# Mutating a nanobody against the Acinetobacter ferric uptake regulation protein

A tyrosine on a helix of the Acinetobacter ferric uptake regulation protein lay at the centre of this binding site, offering a ring to pack against and a hydroxyl for hydrogen bonds. All structures and binding effects described here were computed, not measured.

Target sequence: MTQAQQRLKKAGLKVTQTRIAVLTLLENQTEIFTVKQVYQKLYKNFNKLSLATVYRVIKDLEAAGLIVQQQFYRGDARYSAVDVAESQVLQIKCVMEDHLNQAQFIDSLQDLLQTFNIHLLEIEFNTGNDPKLQTLGI

Starting nanobody: QVQLVESGGGLVQAGGSLRLSCAASRSDVRVLLMGWYRQAPGKQRELVADIDEDGNTRYADSVKGRFTIARDNAKNTAYLQMNSLKPEDTAVYYCNAPILDGRLLDLWGQGTQVTVSS

A model of the two together, with the target as the first chain:
């Protein structure tokens, strides 16, 4: 019995080949996948795998706590195993000496981060106690 | 901008029926699934039923035989017929629909209270 089969059973989920395949993919990778990427990785292994089926499986696994969703700034939702999500968070603290174009800055930052396989979760600007422009990462 | 518009909840006696509806605000987007989750106080949100664009349905075991989900693809609208309601069905019911519009958007309705009195 595989690790994925054991986790599905412990979580009270029926063990299906699609659930095993999705959970195994996410548990064996450090990457964070969109639903479309999961579908693309798996569709050749199944006769009738649809995008809706992959979405259903992912929602079931998330509800059971076996995977986590991360909503990236202006990106599709991505999914990973729980231990992958908890292990690699980058925090950057900066002092800004002057005003900047926040939208332009965020766009440039995302382009830079992408080249290093870093995904922006959220960004917070603490400028003059203006708290509402800073939460852009959902 | 796409929203989910919910209707149909309320208070009903045990054994009664309610019909919920959920409509996407645009008909020109592809909706992969439409369905409902429910959450009772102090409990985790759970799937009740969903239906894909081909009409394939899925039901929670606790509602099989009592609830029926249907979908009108032309209106991007789903309906949940809830018969033989029990006090255990009391919850807030949330419509959920993953919308494909260049990107996959996971939309949720505001929630509709269903209360089943004994």
């Amino acid at each position: 019995m595989t690790q994925a089969q054991q986790r599905l059973k412990k979580a009270g989920l029926k063990v299906t080949q699609t659930r095993i395949a999705v959970l195994t993919l996410l548990e064996n990778q450090t990457e964070i996948f969109t639903v479309k990427q999961v579908y693309q990785k798996l569709y050749k292994n199944f006769n009738k795998l649809s995008l809706a089926t992959v979405y259903r499986v992912i929602k079931d696994l998330e509800a059971a706590g076996l995977i986590v969703q991360q909503q990236f700034y202006r990106g599709d939702a991505r999914y990973s195993a729980v231990d992958v999500a908890e292990s690699q968070v980058l925090q950057i603290k900066c002092v800004m000496e002057d005003h900047l174009n926040q939208a332009q800055f965020i766009d440039s930052l995302q382009d830079l981060l992408q080249t290093f396989n870093i995904h922006l979760l959220e960004i917070e600007f603490n400028t003059g106690n203006d708290p509402k422009l800073q939460t852009l990462g959902i | 901008q796409v929203q989910l518009v919910e209707s149909g909840g309320g208070l009903v006696q045990a054994g009664g029926s309610l019909r919920l509806s959920c409509a996407a605000s645009r008909s020109d987007v592809r909706v992969l699934l439409m369905g409902w989750y429910r959450q009772a106080p102090g409990k985790q949100r759970e799937l009740v039923a969903d239906i894909d664009e081909d009409g394939n349905t899925r039901y929670a075991d606790s509602v099989k035989g009592r609830f029926t989900i249907a979908r009108d693809n032309a209106k991007n609208t789903a309906y949940l017929q809830m018969n033989s309601l029990k006090p255990e069905d009391t919850a807030v019911y949330y419509c959920n629909a993953p919308i494909l519009d260049g990107r996959l958007l996971d939309l949720w309705g505001q929630g509709t209270q269903v209360t089943v009195s004994s």

Numbering runs sequentially along each chain and follows no antibody scheme.

That tyrosine, Y55, met the binder's N96, P98, L104 and D106 from CDR3, the third binding loop, along with L33 from CDR1. Next to it, target R56 formed salt bridges with D50 and D52 of CDR2. Each trial applied mutations to the template, meaning the best design so far.

## Trial 1: L33F and D106N

With L33F and D106N in place, the target was predicted to be engaged less well than by the template. Binder L33 had packed against target A52, Y55 and R56, while binder D106 formed a salt bridge with target K59. Phenylalanine adds bulk and asparagine removes the charge. Either could have hurt, but the variant yielded no reliable pose to inspect.

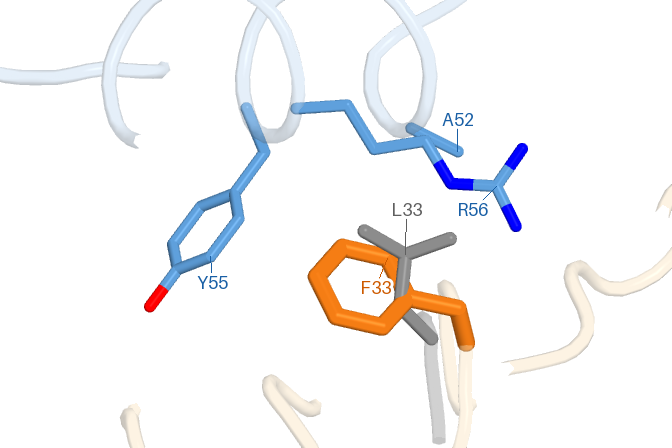
L33F beside target A52, Y55 and R56, with the old side chain gray, the new one orange and target residues blue. Dashes in these pictures mark polar contacts in a single prediction; a bond that most other predictions lack is treated as absent in the text.

## Trial 2: L33V and N56D

The L33V and N56D variant was predicted to be a better binder than the template. The smaller valine still reached target A52, Y55 and R56. In CDR2, the new aspartate kept a backbone hydrogen bond to target R56 and added a salt bridge, and binder D52 gained packing against the same arginine. Better charge pairing is a reasonable explanation, although the valine may have contributed too. Both mutations were carried forward.

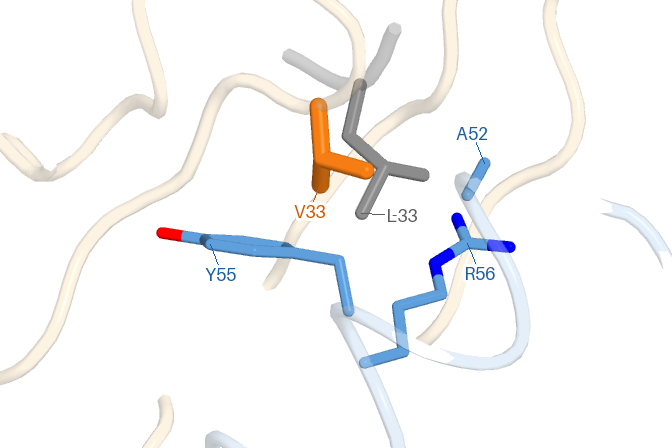
L33V with target A52, Y55 and R56.

## Trial 3: P98L and L104R

Carrying P98L and L104R, the nanobody was expected to bind far worse than the template. Binder L104 had packed against target V35 and made backbone hydrogen bonds with D76 and A77 in a target strand, whereas arginine only grazed target Q71. Leucine at 98 reached target Y55 and K59, but the pose shifted, and binder D106 lost its packing against Y55 and its hydrogen bond to target Q69. CDR3 seemed to have loosened its hold on the strands.

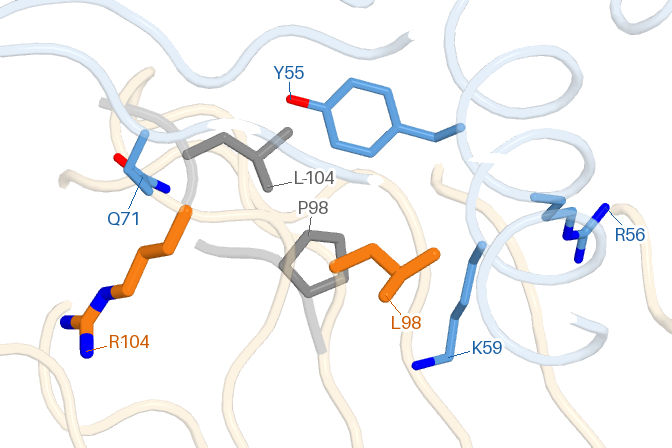
L104R and P98L near target Y55, R56, K59 and Q71, with the old binder laid onto the new pose.

## Trial 4: R58Q and L104Y

With R58Q and L104Y, predicted engagement fell far below the template's. Binder R58, in CDR2, had sat near the like charges of target R19 and R56, but it also formed a salt bridge with target D60. Glutamine would remove the attraction along with the repulsion, and tyrosine at 104 may have been too large beside target V35. No dependable pose emerged to separate these possibilities.

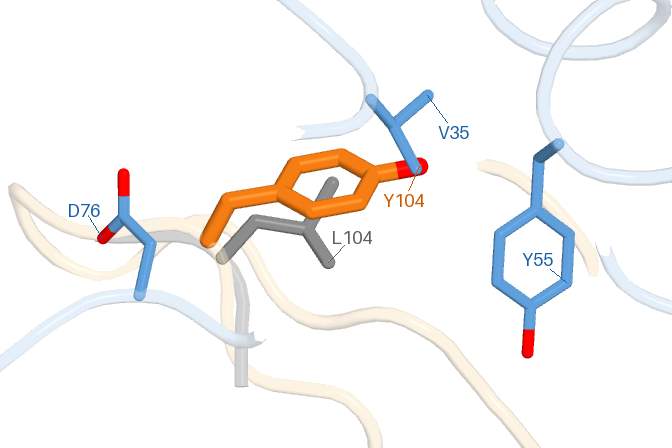
L104Y with target V35, Y55 and D76.

## Trial 5: V33L and P98W

The V33L and P98W variant was modelled as a far worse binder than the template and could not be placed with confidence. Both binder positions had packed against target Y55. Leucine at 33 had been accommodated in the starting design, so suspicion fell more heavily on tryptophan, whose double ring needs much more room than proline.

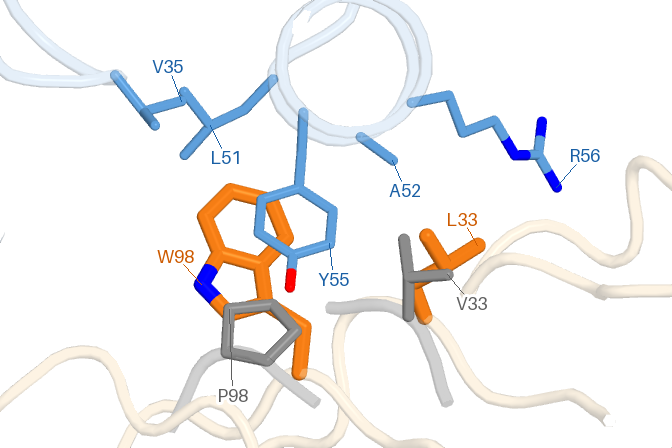
V33L and P98W among target V35, L51, A52, Y55 and R56.

## Trial 6: R58Y and A97W

Given R58Y and A97W, the nanobody was expected to bind much more poorly than the template. Tyrosine could not preserve the salt bridge from binder R58 to target D60. Binder A97, in CDR3, had only brushed target Y55, so a tryptophan there may have disturbed the loop itself. The complex was too uncertain to confirm either idea.

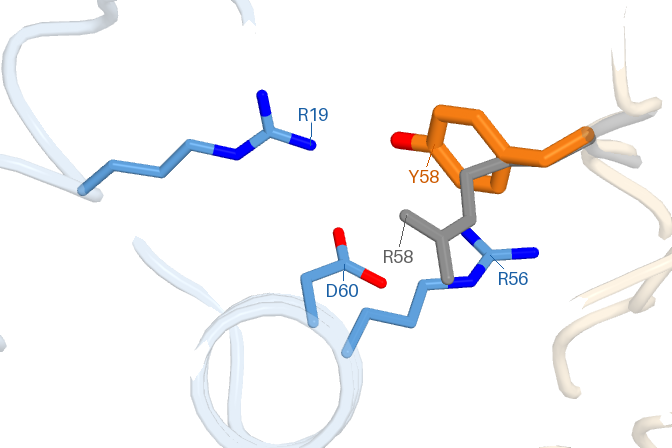
R58Y near target R19, R56 and D60, with the variant laid onto the earlier design's pose.

## Trial 7: L32V and P98I

With L32V and P98I in place, the target was predicted to be held far less well than by the template. Binder L32, in CDR1, had rested against target L51, and binder P98 against target Y55. Valine shortens the reach of the former, while isoleucine puts a branched, bulkier group beside the tyrosine. Without a credible pose, the loss could not be assigned to either.

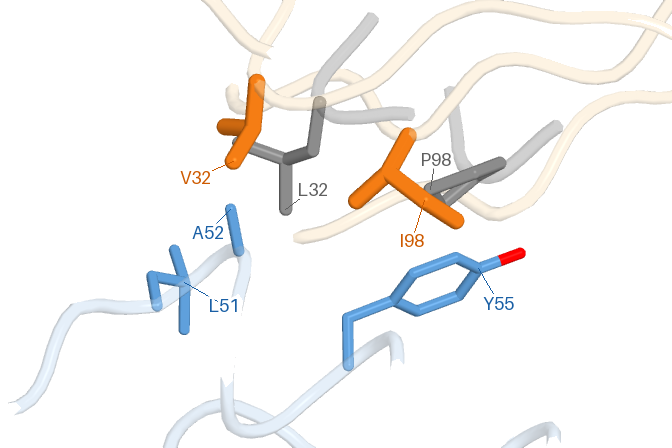
L32V and P98I with target L51, A52 and Y55.

## Trial 8: D50E and R103Q

The D50E and R103Q variant was computed to be a far worse binder than the template, with no settled pose. Binder D50 had formed a salt bridge with target R56. Binder R103, in CDR3, had hydrogen-bonded to the backbone of target R74 and packed against G75 and D76. Glutamate keeps the charge but extends it by one carbon, which might spoil a well-placed bridge, and glutamine might fall short of that backbone.

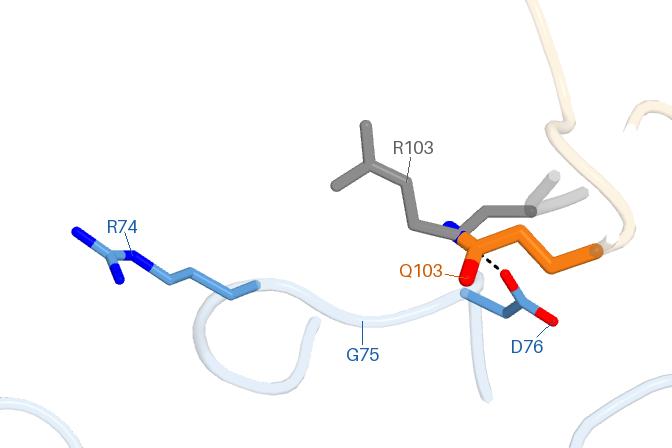
R103Q beside target R74, G75 and D76.

## Trial 9: D56N and D106V

With D56N and D106V, the nanobody was expected to bind far more weakly than the template, and its placement was unreliable. The reversion at 56 gave up a salt bridge to target R56. Binder D106 had hydrogen-bonded to target Y55, Q69 and Y79 and paired with K59, none of which a valine side chain can do. Since the starting design had docked with asparagine at 56, losing this polar network probably added to the damage.

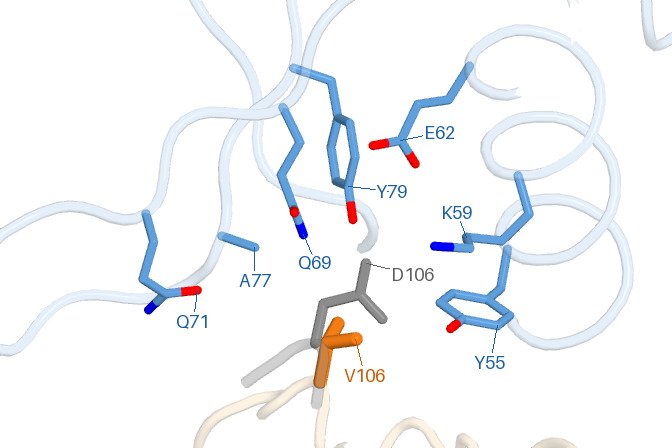
D106V among target Y55, K59, E62, Q69 and Y79.

## Trial 10: V33A and D106T

With V33A and D106T in place, modelled engagement was far poorer than the template's. Alanine would offer less surface to target A52, Y55 and R56. Threonine can form hydrogen bonds, but it has no charge to match target K59. Both explanations remained inferences, as no trustworthy pose was found.

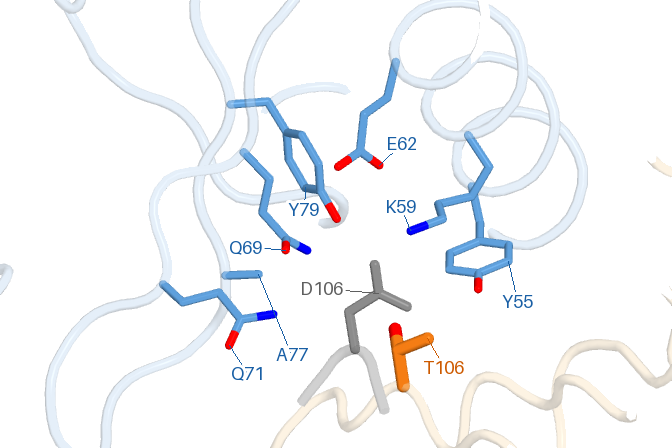
D106T among target Y55, K59, E62, Q69 and Y79.

## Trial 11: P98Y and D106Q

The P98Y and D106Q variant was predicted to be a much worse binder than the template and had no convincing pose. Both original residues had touched target Y55. Tyrosine at 98 may have crowded that ring, while glutamine at 106 lengthened the side chain and removed the charge facing target K59.

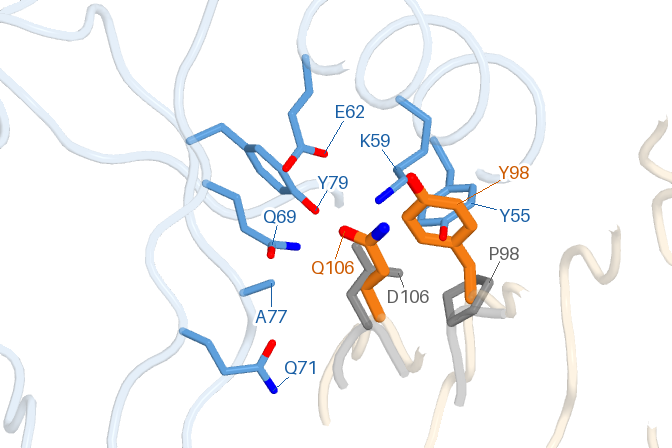
D106Q and P98Y near target Y55, K59, Q69 and Y79, with the variant laid onto the earlier design's pose.

## Trial 12: P98A and R103D

Carrying P98A and R103D, the nanobody was expected to bind better than the template. Alanine kept the packing against target Y55 with a minimal side chain. Aspartate at 103 lost the hydrogen bond to target R74 and sat against the like-charged target D76, which hardly explains a gain. However, binder G102 acquired a backbone hydrogen bond to target K36, suggesting that the loop had settled differently. Both mutations entered the template.

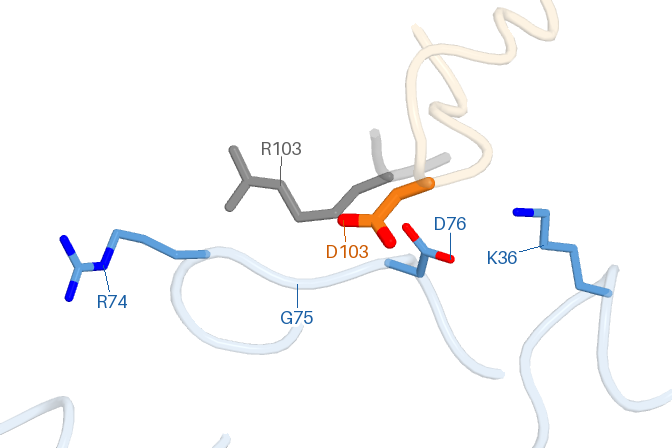
R103D with target K36, R74, G75 and D76.

## Trial 13: R58Y and N96W

With R58Y and N96W, the target was predicted to be engaged far worse than by the template, and no clear pose resulted. Binder N96 had hydrogen-bonded to target Y55, a role that bulky tryptophan would probably fill badly. Tyrosine at 58 again sacrificed the salt bridge to target D60, but both of its appearances came with a new tryptophan, so its own cost stayed unknown.

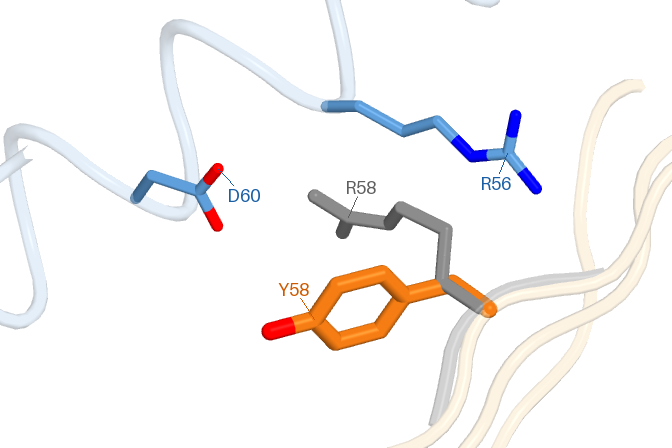
R58Y near target R56 and D60, with the variant laid onto the earlier design's pose.

## Trial 14: L32V and L104S

The L32V and L104S variant was modelled as a better binder than the template. Valine at 32 touched target A52 as well as L51. Serine at 104 packed against target T34 in place of V35, kept the backbone hydrogen bond to D76 and restored backbone pairing with A77.

Elsewhere, binder framework residue Y37 met target K59 and binder D52 met A52, while binder V33 and D52 lost packing against target R56. Binder R58 no longer lay near target R19. The smaller side chains may have allowed a closer fit, and both were kept. In hindsight, this pointed to P98I as the likelier problem in trial 7.

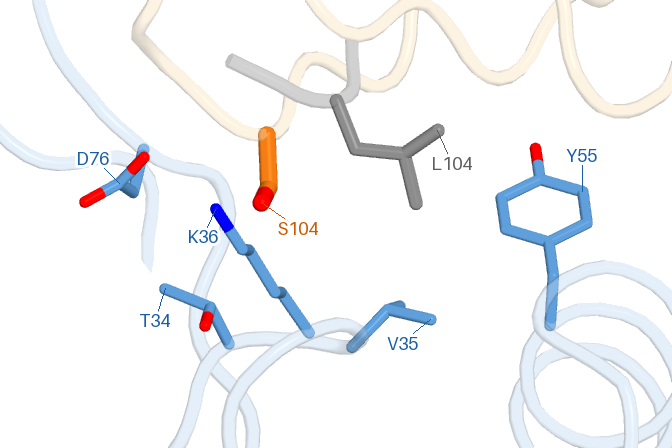
L104S among target T34, V35, K36, Y55 and D76.

## Trial 15: N96T and D106L

Given N96T and D106L, the nanobody was expected to bind far worse than the template. Threonine packed against target K59, and leucine against target Y55, K59 and Y79. In exchange, these positions lost their hydrogen bonds to target Y55 and Q69 and the salt bridge to K59. The pose moved, taking binder V32 off target L51 and binder V33 off Y55. Packing appeared to be a poor substitute for polar pairing here.

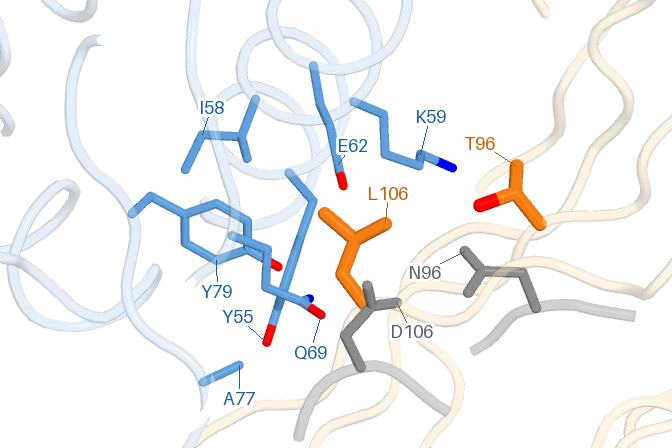
D106L and N96T with target Y55, K59, E62, Q69 and Y79.

## Trial 16: I51F and D52Q

With I51F and D52Q in place, computed engagement was far weaker than the template's, and the docking was uncertain. Binder D52 had packed against target A52 and formed a salt bridge with R56, which neutral glutamine cannot retain. Binder I51, also in CDR2, had scarcely met the target, so any harm from phenylalanine may have come through the nanobody's own packing.

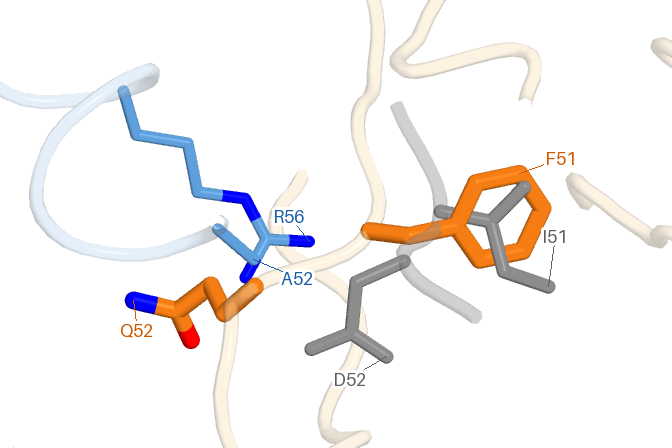
D52Q and I51F near target A52 and R56, with the variant laid onto the earlier design's pose.

## Trial 17: D52N and N96K

The D52N and N96K variant was predicted to be a far worse binder than the template. Asparagine at 52 preserved the shape of aspartate but removed the charge facing target R56. Lysine at 96 replaced a hydrogen-bond partner of target Y55 and may have been repelled by target K59. No reliable pose showed which mattered more.

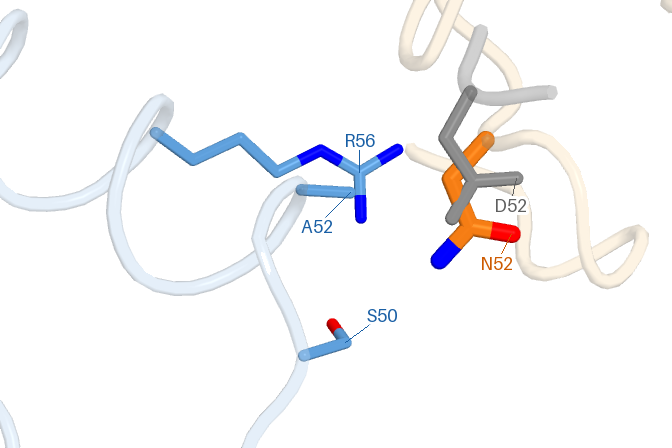
D52N beside target S50, A52 and R56.

## The resulting design

The best design came from trial 14 and carried L32V, L33V, N56D, P98A, R103D and L104S. It was predicted to bind far better than the starting nanobody, with moderate confidence in the modelled interface.

Final sequence: QVQLVESGGGLVQAGGSLRLSCAASRSDVRVVVMGWYRQAPGKQRELVADIDEDGDTRYADSVKGRFTIARDNAKNTAYLQMNSLKPEDTAVYYCNAAILDGDSLDLWGQGTQVTVSS

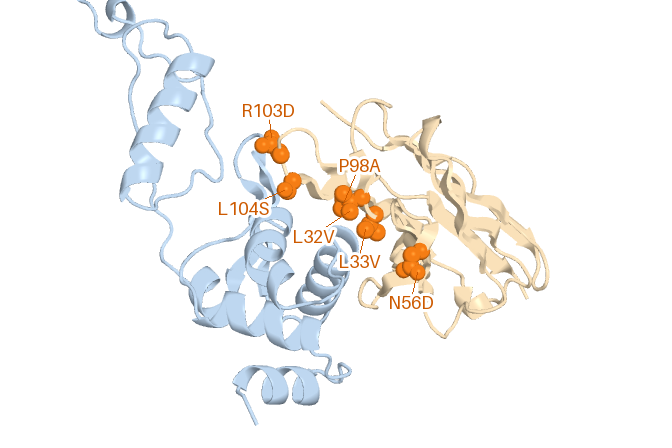
The whole final complex, with the target pale blue, the binder pale orange and side chains that differ from the start as orange spheres.

## What this target wants from a binder

The predictions favored charge pairing along the target helix: aspartates at binder positions 50, 52 and 56 around target R56, arginine at 58 opposite target D60, and aspartate at 106 opposite target K59. Binder N96 and D106 supplied hydrogen bonds to target Y55.

Around those polar contacts, the predictions favored compact side chains. Valines at binder positions 32 and 33 covered target L51, A52 and Y55, alanine at 98 lay against the tyrosine, and serine at 104 paired through its backbone with the target strand. Binder position 103 tolerated a charge reversal, for reasons the contacts left unclear.

The changes to avoid, on these predictions, were added bulk at binder positions 96 to 98 or 104, and loss of charge at 52, 58 or 106. Every mutation was tested alongside another, so recurring patterns deserve the most trust: all variants that enlarged position 98 or replaced D106 were predicted to bind worse.